# A nanobody CDR3 against a DUF393 protein

One glutamate stood out on the target, a DUF393 domain-containing protein from Halobacteriales: from its helix, it met the starting nanobody's framework, CDR2 and CDR3 at once. All structures and binding effects here were computed rather than measured, and could be mistaken.

Target sequence: MTESATFVYDDECGFCTWCAQRLIDHSELAVIGFSDLDDEQRERLPEDWREGAHLITDEQVYSFGEAIEQAFERSDLAPPKSDDTLDFLRQFSDYNRLRERLYREAADRRALWGKFARQETPVRRN

Starting nanobody: EVQLLESGGGEVQPGGSLRLSCAASGFTISSNTMSWYRQAPGKQREWVSVIKTDGTTNYAESVKGRFTISRDNAKNTLYLQMSSLRAEDTAVYYCAKKEILREDGIMRTKHYWGQGTLVTVKP

Backbone model:
């Protein structure tokens, strides 16, 4: 049985919606929005789950920038050996801090995506 | 070191009752969100119930009104009182502690699991 993983995102986040669309096209991940969370899924999320995207796996939940990174590693968009490279980079605090800062900037509608055209169509796959 | 040890499982007839226990060590259960999960053969592990640090409880819809989660802070032990048991309640039951890892701006959550205790409701 293939490992089950679910990408969770906020429909109001243009960057996260773009990521969700790519993941549907390039992976077998389940993709759901915040309104689709059941009680089991919410229990696994951190208390501040509304602040960004998540990837729920069997063993743990990744949040924010790391959630995006982990999800794309599970897609056919990931180059060969990208998982080894990312495992190495994750050992460095400066890399992790930069990734999370860049995620926050991209996800913040006021920063990079502030006047981004609103895309109101939900992106879903169960 | 965090350890969770479930006990109290066994065989029971439909309509019967069992009380599961989870002895915790290496941390204080009253300071952590604690949960029960279960896994039936061939199915994914599913959430059953939670008790939060403030004592607030919640239950999966399939067990509401039949199961009660509680804790004894003096004994550092979590309980699940199960009543009106049905065949579909047959599963290995796991006690879980939620852990949040925060480092360098990242956030991950994972659960610490016990070994599980088998509950069998005879058909």
């Amino acid at each position: 049985m293939t490992e089950s993983a679910t990408f969770v995102y906020d429909d109001e986040c243009g960057f996260c919606t773009w990521c969700a669309q790519r993941l549907i096209d390039h992976s077998e991940l389940a993709v759901i929005g915040f309104s689709d969370l059941d009680d089991e899924q919410r229990e696994r999320l951190p208390e501040d789950w509304r602040e960004g995207a998540h990837l729920i796996t069997d063993e743990q939940v990744y949040s924010f920038g790391e959630a995006i990174e982990q999800a794309f590693e599970r897609s056919d968009l990931a180059p060969p050996k990208s998982d080894d490279t990312l495992d190495f980079l994750r050992q460095f605090s400066d890399y992790n801090r930069l990734r999370e800062r860049l995620y926050r900037e991209a996800a913040d509608r006021r920063a990079l995506w502030g006047k981004f055209a609103r895309q109101e169509t939900p992106v879903r796959r169960n | 070191e965090v350890q969770l040890l479930e006990s109290g499982g066994g065989e029971v007839q439909p309509g019967g009752s069992l009380r599961l226990s989870c002895a915790a060590s290496g941390f204080t259960i009253s300071s952590n969100t604690m949960s029960w999960y279960r896994q039936a053969p061939g199915k994914q592990r599913e959430w059953v119930s939670v008790i939060k640090t403030d004592g607030t409880t919640n239950y999966a819809e399939s067990v509401k009104g039949r199961f009660t989660i509680s804790r004894d802070n003096a004994k550092n032990t979590l309980y699940l009182q199960m009543s009106s048991l049905r065949a579909e309640d047959t599963a290995v039951y796991y006690c879980a502690k939620k852990e949040i890892l925060r480092e360098d701006g990242i956030m991950r959550t994972k659960h610490y699991w016990g070994q599980g205790t088998l509950v069998t409701v005879k058909p």

Numbering is sequential along each chain and follows no antibody scheme. That glutamate, Glu43, lay against the nanobody's Trp47, Val50 and Lys98, while CDR3 paired with the target's Val61 to Ser63 strand. Every swap was made in the nanobody, on the best design so far, the incumbent.

## CDR3 along the target strand

R108S+T109N changed two CDR3 neighbours. Arg108 had rested on the target's Tyr62 and formed a salt bridge with Glu66; Thr109 had touched Pro46 and hydrogen-bonded to the backbones of Arg44 and Val61. The mutant was predicted to bind less tightly than the incumbent. It had no reliable placement, and neither swap could be blamed separately.

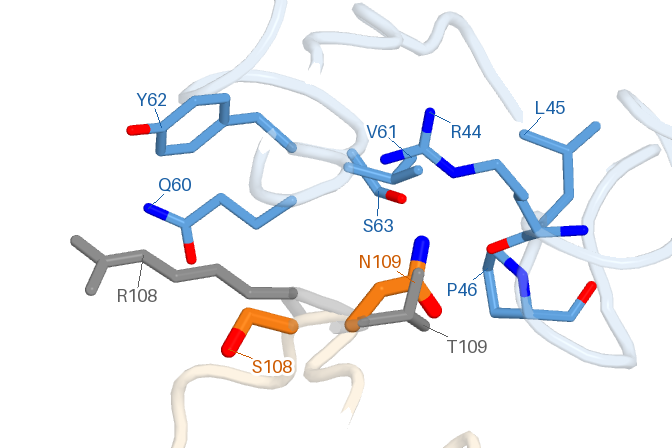
R108S+T109N laid onto the earlier pose near target Pro46, Val61 and Tyr62, with old side chains gray, new ones orange and target residues blue. In every panel, a dashed line is a polar contact in that particular model; a bond that most other predictions lack is treated as absent in the text.

T109S removed just a methyl group from the threonine beside the target's Arg44, Pro46 and Val61. This binder was expected to hold on less avidly. No convincing complex emerged, but since serine keeps the hydroxyl, threonine's branched shape probably mattered, perhaps by favoring the extended backbone that strand pairing needs.

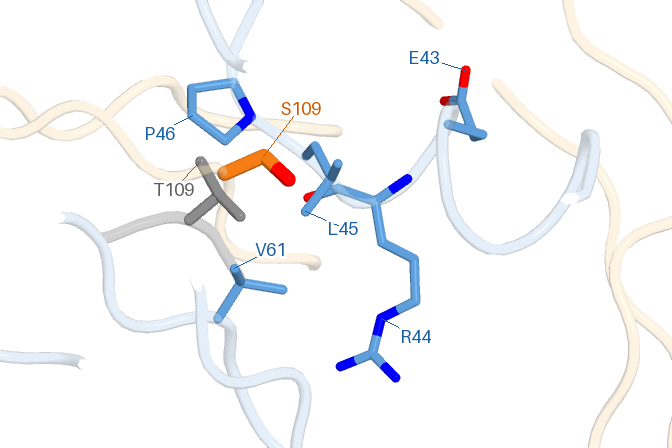
T109S laid onto the earlier pose beside target Arg44, Pro46 and Val61.

R108A cut back the arginine that reached the target's Tyr62 and Glu66. The modelling suggested looser binding, so the starting design stayed. The mutant's pose was uncertain, though alanine can neither pair with a carboxylate nor cover much of an aromatic ring, which likely explained the loss.

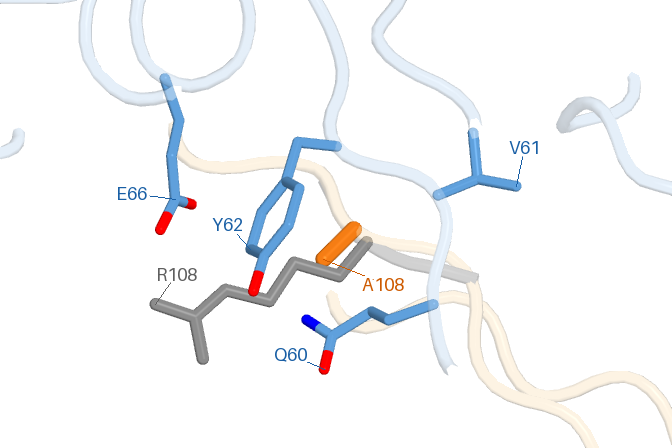
R108A with target Gln60, Val61, Tyr62 and Glu66.

## Between the strand and the Asn96 helix

I106M replaced a CDR3 isoleucine lying against the target's helical Asn96 and Glu100. The mutant showed far better predicted binding and became the incumbent. Met106 kept both neighbours and also reached Arg99, so a longer, flexible, unbranched chain seemed to fit this helix face better.

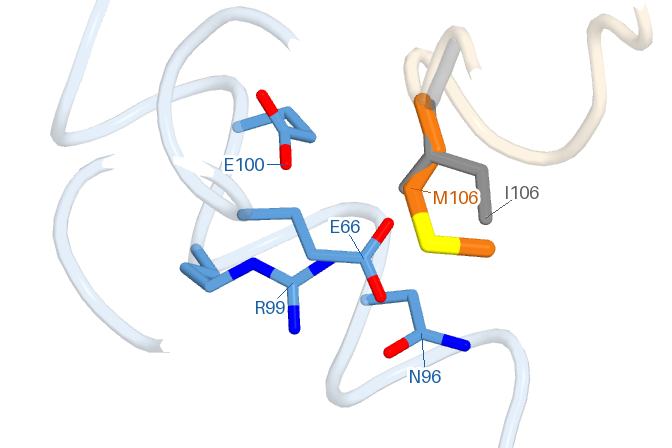
I106M with target Asn96, Arg99 and Glu100.

M107T+R108T altered the next two residues. Met107 had touched the target's Pro46, Asp48, Ser63 and Phe64, pairing its backbone with Ser63, while Arg108 held Tyr62 and Glu66. The modelled complex suggested tighter binding, and both swaps were carried forward.

Thr107 kept all its predecessor's partners except Asp48, and Thr108 leaned on Gln60 and hydrogen-bonded to Glu66. Elsewhere, the nanobody's Asn58 gained a hydrogen bond to Asp39 and its Lys110 met Gln60, while its Lys98 lost a salt bridge to Glu43. The loop may have seated better, but the credit belonged to the pair.

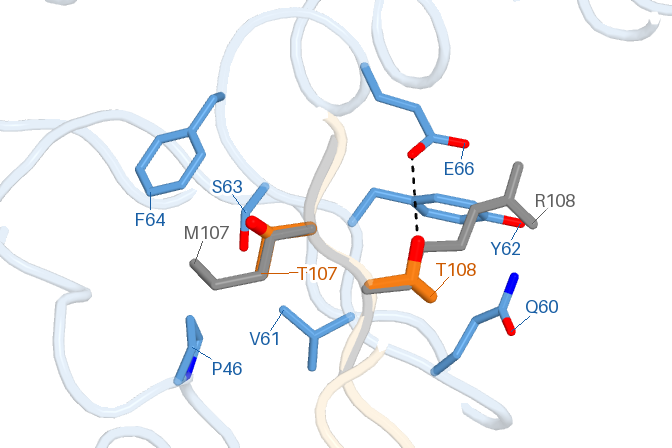
M107T+R108T with target Pro46, Gln60, Ser63, Phe64 and Glu66.

Y59K+T107Q changed CDR2's Tyr59, which grazed the target's Asp39, and Thr107, tucked against Pro46, Ser63 and Phe64. This binder was expected to bind far less avidly. Lys59 found no lasting partner. Gln107 kept the backbone pairing and hydrogen-bonded to Asp48, but the nanobody's Arg102 lost its salt bridge to that aspartate, possibly a poor exchange.

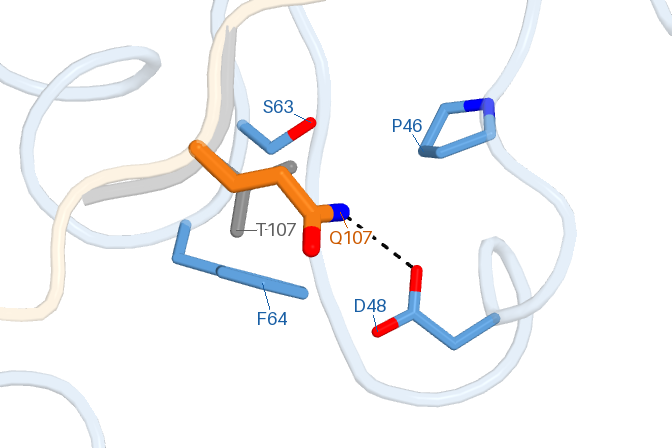
T107Q with target Pro46, Asp48, Ser63 and Phe64.

D104G removed a CDR3 aspartate that hydrogen-bonded to the target's Ser93 and formed a salt bridge with Arg97. The model pointed to loosened binding. Glycine only brushed the helix; the nanobody's Met106 traded Glu100 for Glu66, and its Thr107 left Pro46. The carboxylate had probably helped pin the loop in place.

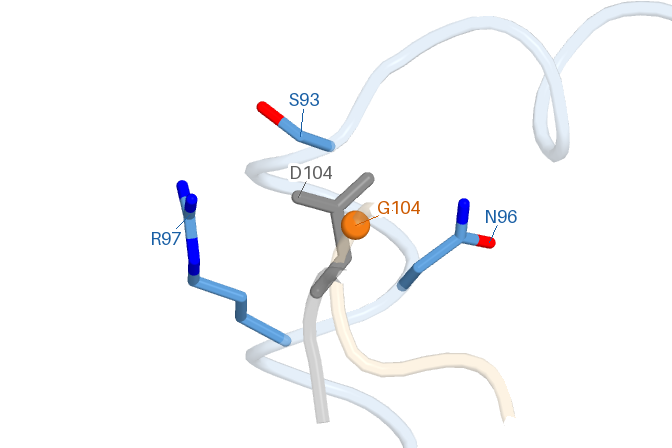
D104G with target Ser93, Asn96 and Arg97.

N58H+M106Y replaced CDR2's Asn58, hydrogen-bonded to the target's Asp39, and Met106, then lying on Asn96 and Glu100. The mutant showed much poorer computed binding. His58 made no stable contact, Tyr106 sat against Glu66 and Asn96, and the nanobody's Asp104 lost its hydrogen bond to Ser93. The rigid ring may have displaced the loop, though the missing Asp39 bond could also have contributed.

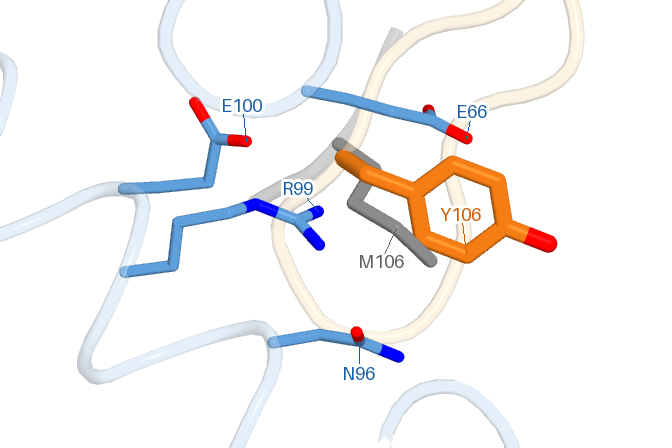
M106Y with target Glu66, Asn96, Arg99 and Glu100.

## CDR3 from Glu43 across to Arg97

K98W+K110S removed two CDR3 lysines. Lys98 had hydrogen-bonded to the target backbone at Glu43 and Leu45, and Lys110 had lain against Gln60. The mutant was predicted to bind far less tightly. It found no dependable pose; tryptophan plausibly could not replace an amine reaching two backbone carbonyls, although neither swap was tested alone.

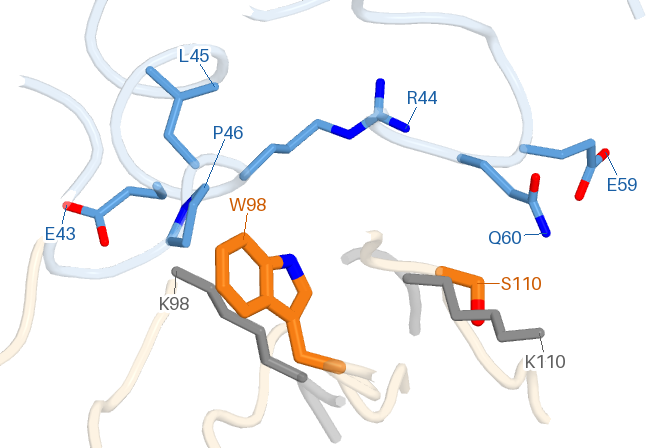
K98W+K110S with target Glu43, Leu45 and Gln60.

Y59W+T109H enlarged Tyr59, at the edge of contact with the target's Asp39, and Thr109, whose backbone paired with Val61. Much less avid binding was expected. The complex was poorly defined, but an imidazole may have been too bulky beside the paired strand, with the tryptophan's share unknown.

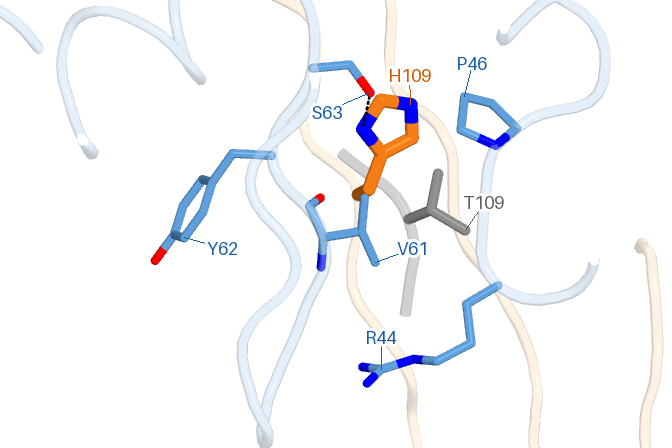
T109H with target Arg44, Pro46 and Val61.

D104Y+M106Y replaced Asp104, partner of the target's Ser93 and Arg97, and Met106, neighbour of Asn96 and Glu100. The modelling suggested greatly loosened binding. No trustworthy pose remained, perhaps because two large rings crowded the helix while Arg97 lost its countercharge.

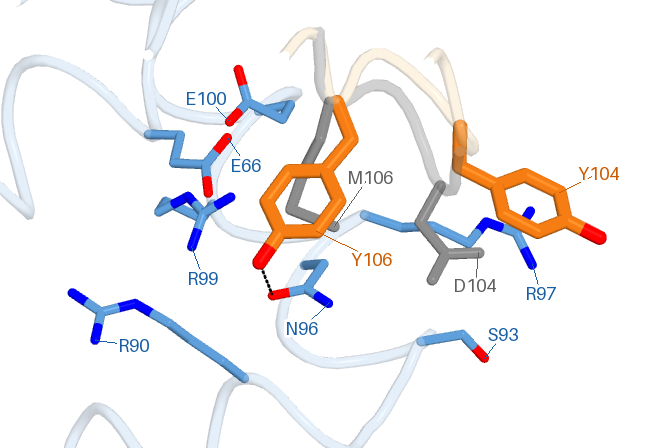
D104Y+M106Y with target Ser93, Asn96, Arg97 and Glu100.

T33Q+T109D changed CDR1's Thr33, which skimmed the target's Glu47, and Thr109, paired with Val61. The mutant showed far poorer predicted binding and could not be placed reliably. Aspartate is a poor strand former and would bring negative charge to an acidic site, either of which might have hurt; the glutamine's role was unresolved.

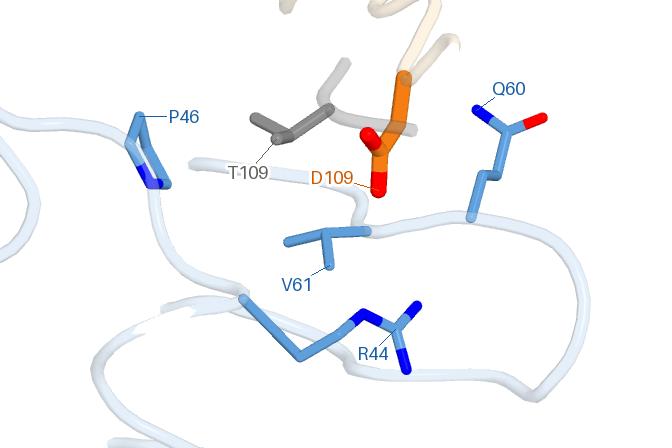
T109D with target Arg44, Pro46, Gln60 and Val61.

## Around Tyr62 and Phe64

T108R+H111N restored arginine where Thr108 touched the target's Gln60 and hydrogen-bonded to Glu66, and replaced CDR3's His111, by then without a steady partner. The mutant was predicted to bind more tightly and became the incumbent. Arg108 recovered Tyr62 and the Glu66 salt bridge, while Asn111 made no lasting contact. Those contacts offered a plausible reason, but an indirect effect of Asn111 could not be excluded.

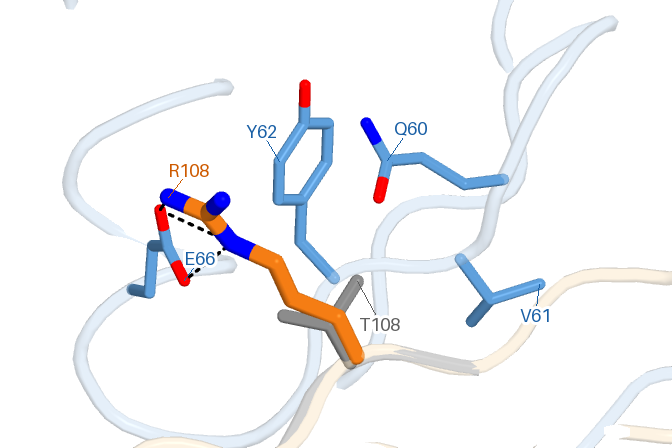
T108R with target Gln60, Tyr62 and Glu66.

M106E+T109W replaced Met106, lying on the target's Asn96, Arg99 and Glu100, and Thr109, still paired with Val61. This binder was expected to bind much less avidly. Its position was unclear, so the explanation was conjecture: glutamate might be repelled by Glu66 and Glu100, and tryptophan might obstruct strand pairing.

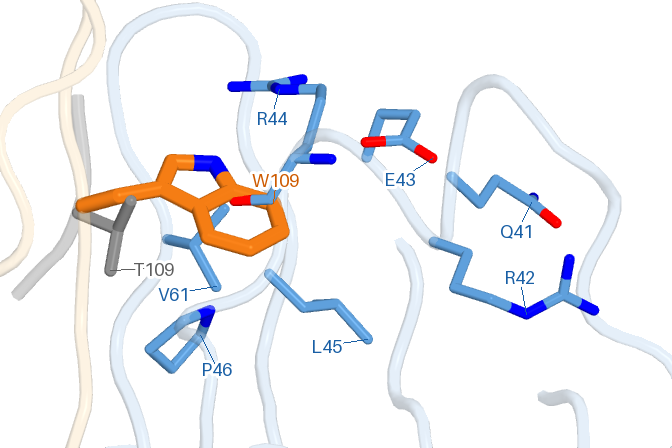
T109W laid onto the earlier pose near target Arg44, Pro46 and Val61.

M106V+T107I shortened that same methionine on the Asn96 helix and removed the hydroxyl from Thr107, beside the target's Pro46, Ser63 and Phe64. The modelled complex suggested much looser binding. Val106 reached only Asn96, whereas Ile107 kept threonine's contacts. The nanobody's Thr109 regained Arg44 and Pro46, but its Asn58 lost Asp39 and its Ile100 lost Pro46. Valine's short reach was a likely contributor.

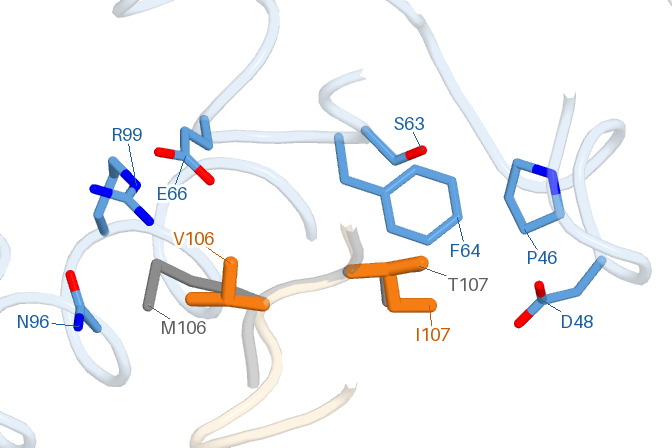
M106V+T107I with target Pro46, Phe64, Asn96 and Arg99.

K52R+T107M changed CDR2's Lys52, which had no consistent partner, and returned methionine to where Thr107 met the target's Pro46, Ser63 and Phe64. The mutant showed far poorer predicted binding. Arg52 gained a salt bridge with Glu43 and Met107 added Asp48, while the nanobody's Asn58 lost its bond to Asp39. These contacts did not readily explain so large a drop.

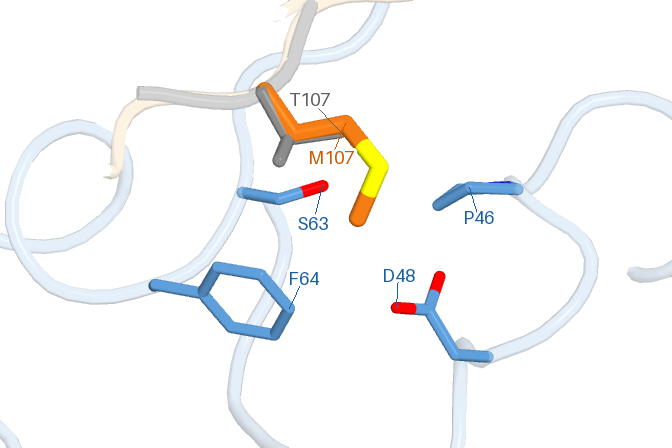
T107M with target Pro46, Asp48, Ser63 and Phe64.

## The whole interface

The best design carried I106M+M107T+H111N, with Arg108 restored. Its interface was confidently modelled, and its predicted binding was far better than at the start.

Final nanobody: EVQLLESGGGEVQPGGSLRLSCAASGFTISSNTMSWYRQAPGKQREWVSVIKTDGTTNYAESVKGRFTISRDNAKNTLYLQMSSLRAEDTAVYYCAKKEILREDGMTRTKNYWGQGTLVTVKP

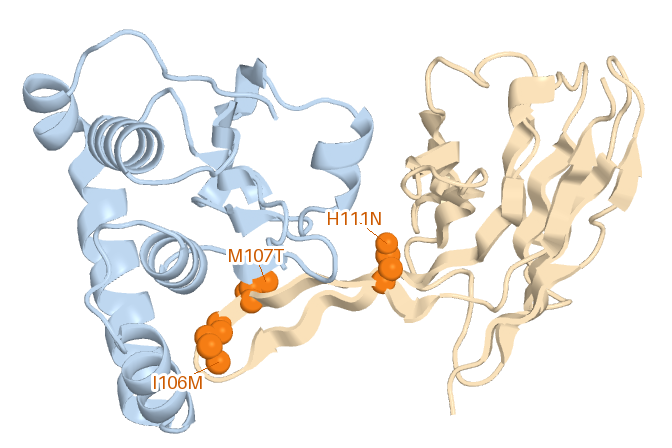
The final complex, target pale blue and nanobody pale orange, with the side chains changed by I106M+M107T+H111N as orange spheres.

The predictions favored a CDR3 whose residues 107 and 109 paired backbones with the target's Ser63 and Val61, with compact threonines at both, though position 107 was never changed alone. Between them, position 108 wanted a side chain able to bond with Glu66, preferably an arginine that also covered Tyr62. Against the helix, they favored an aspartate at 104 for Ser93 and Arg97, and a flexible methionine at 106. The nanobody's Trp47, Val50, Asn58 and Lys98 held the patch around Asp39 and Glu43, and its Arg102 paired with Asp48.

Single swaps argued against trimming Asp104 to glycine, Arg108 to alanine or Thr109 to serine. Paired swaps, less decisively, warned against aromatic, acidic or short residues at 106, larger ones at 107 or 109, and losing the hydrogen bonds of Asn58 or Lys98.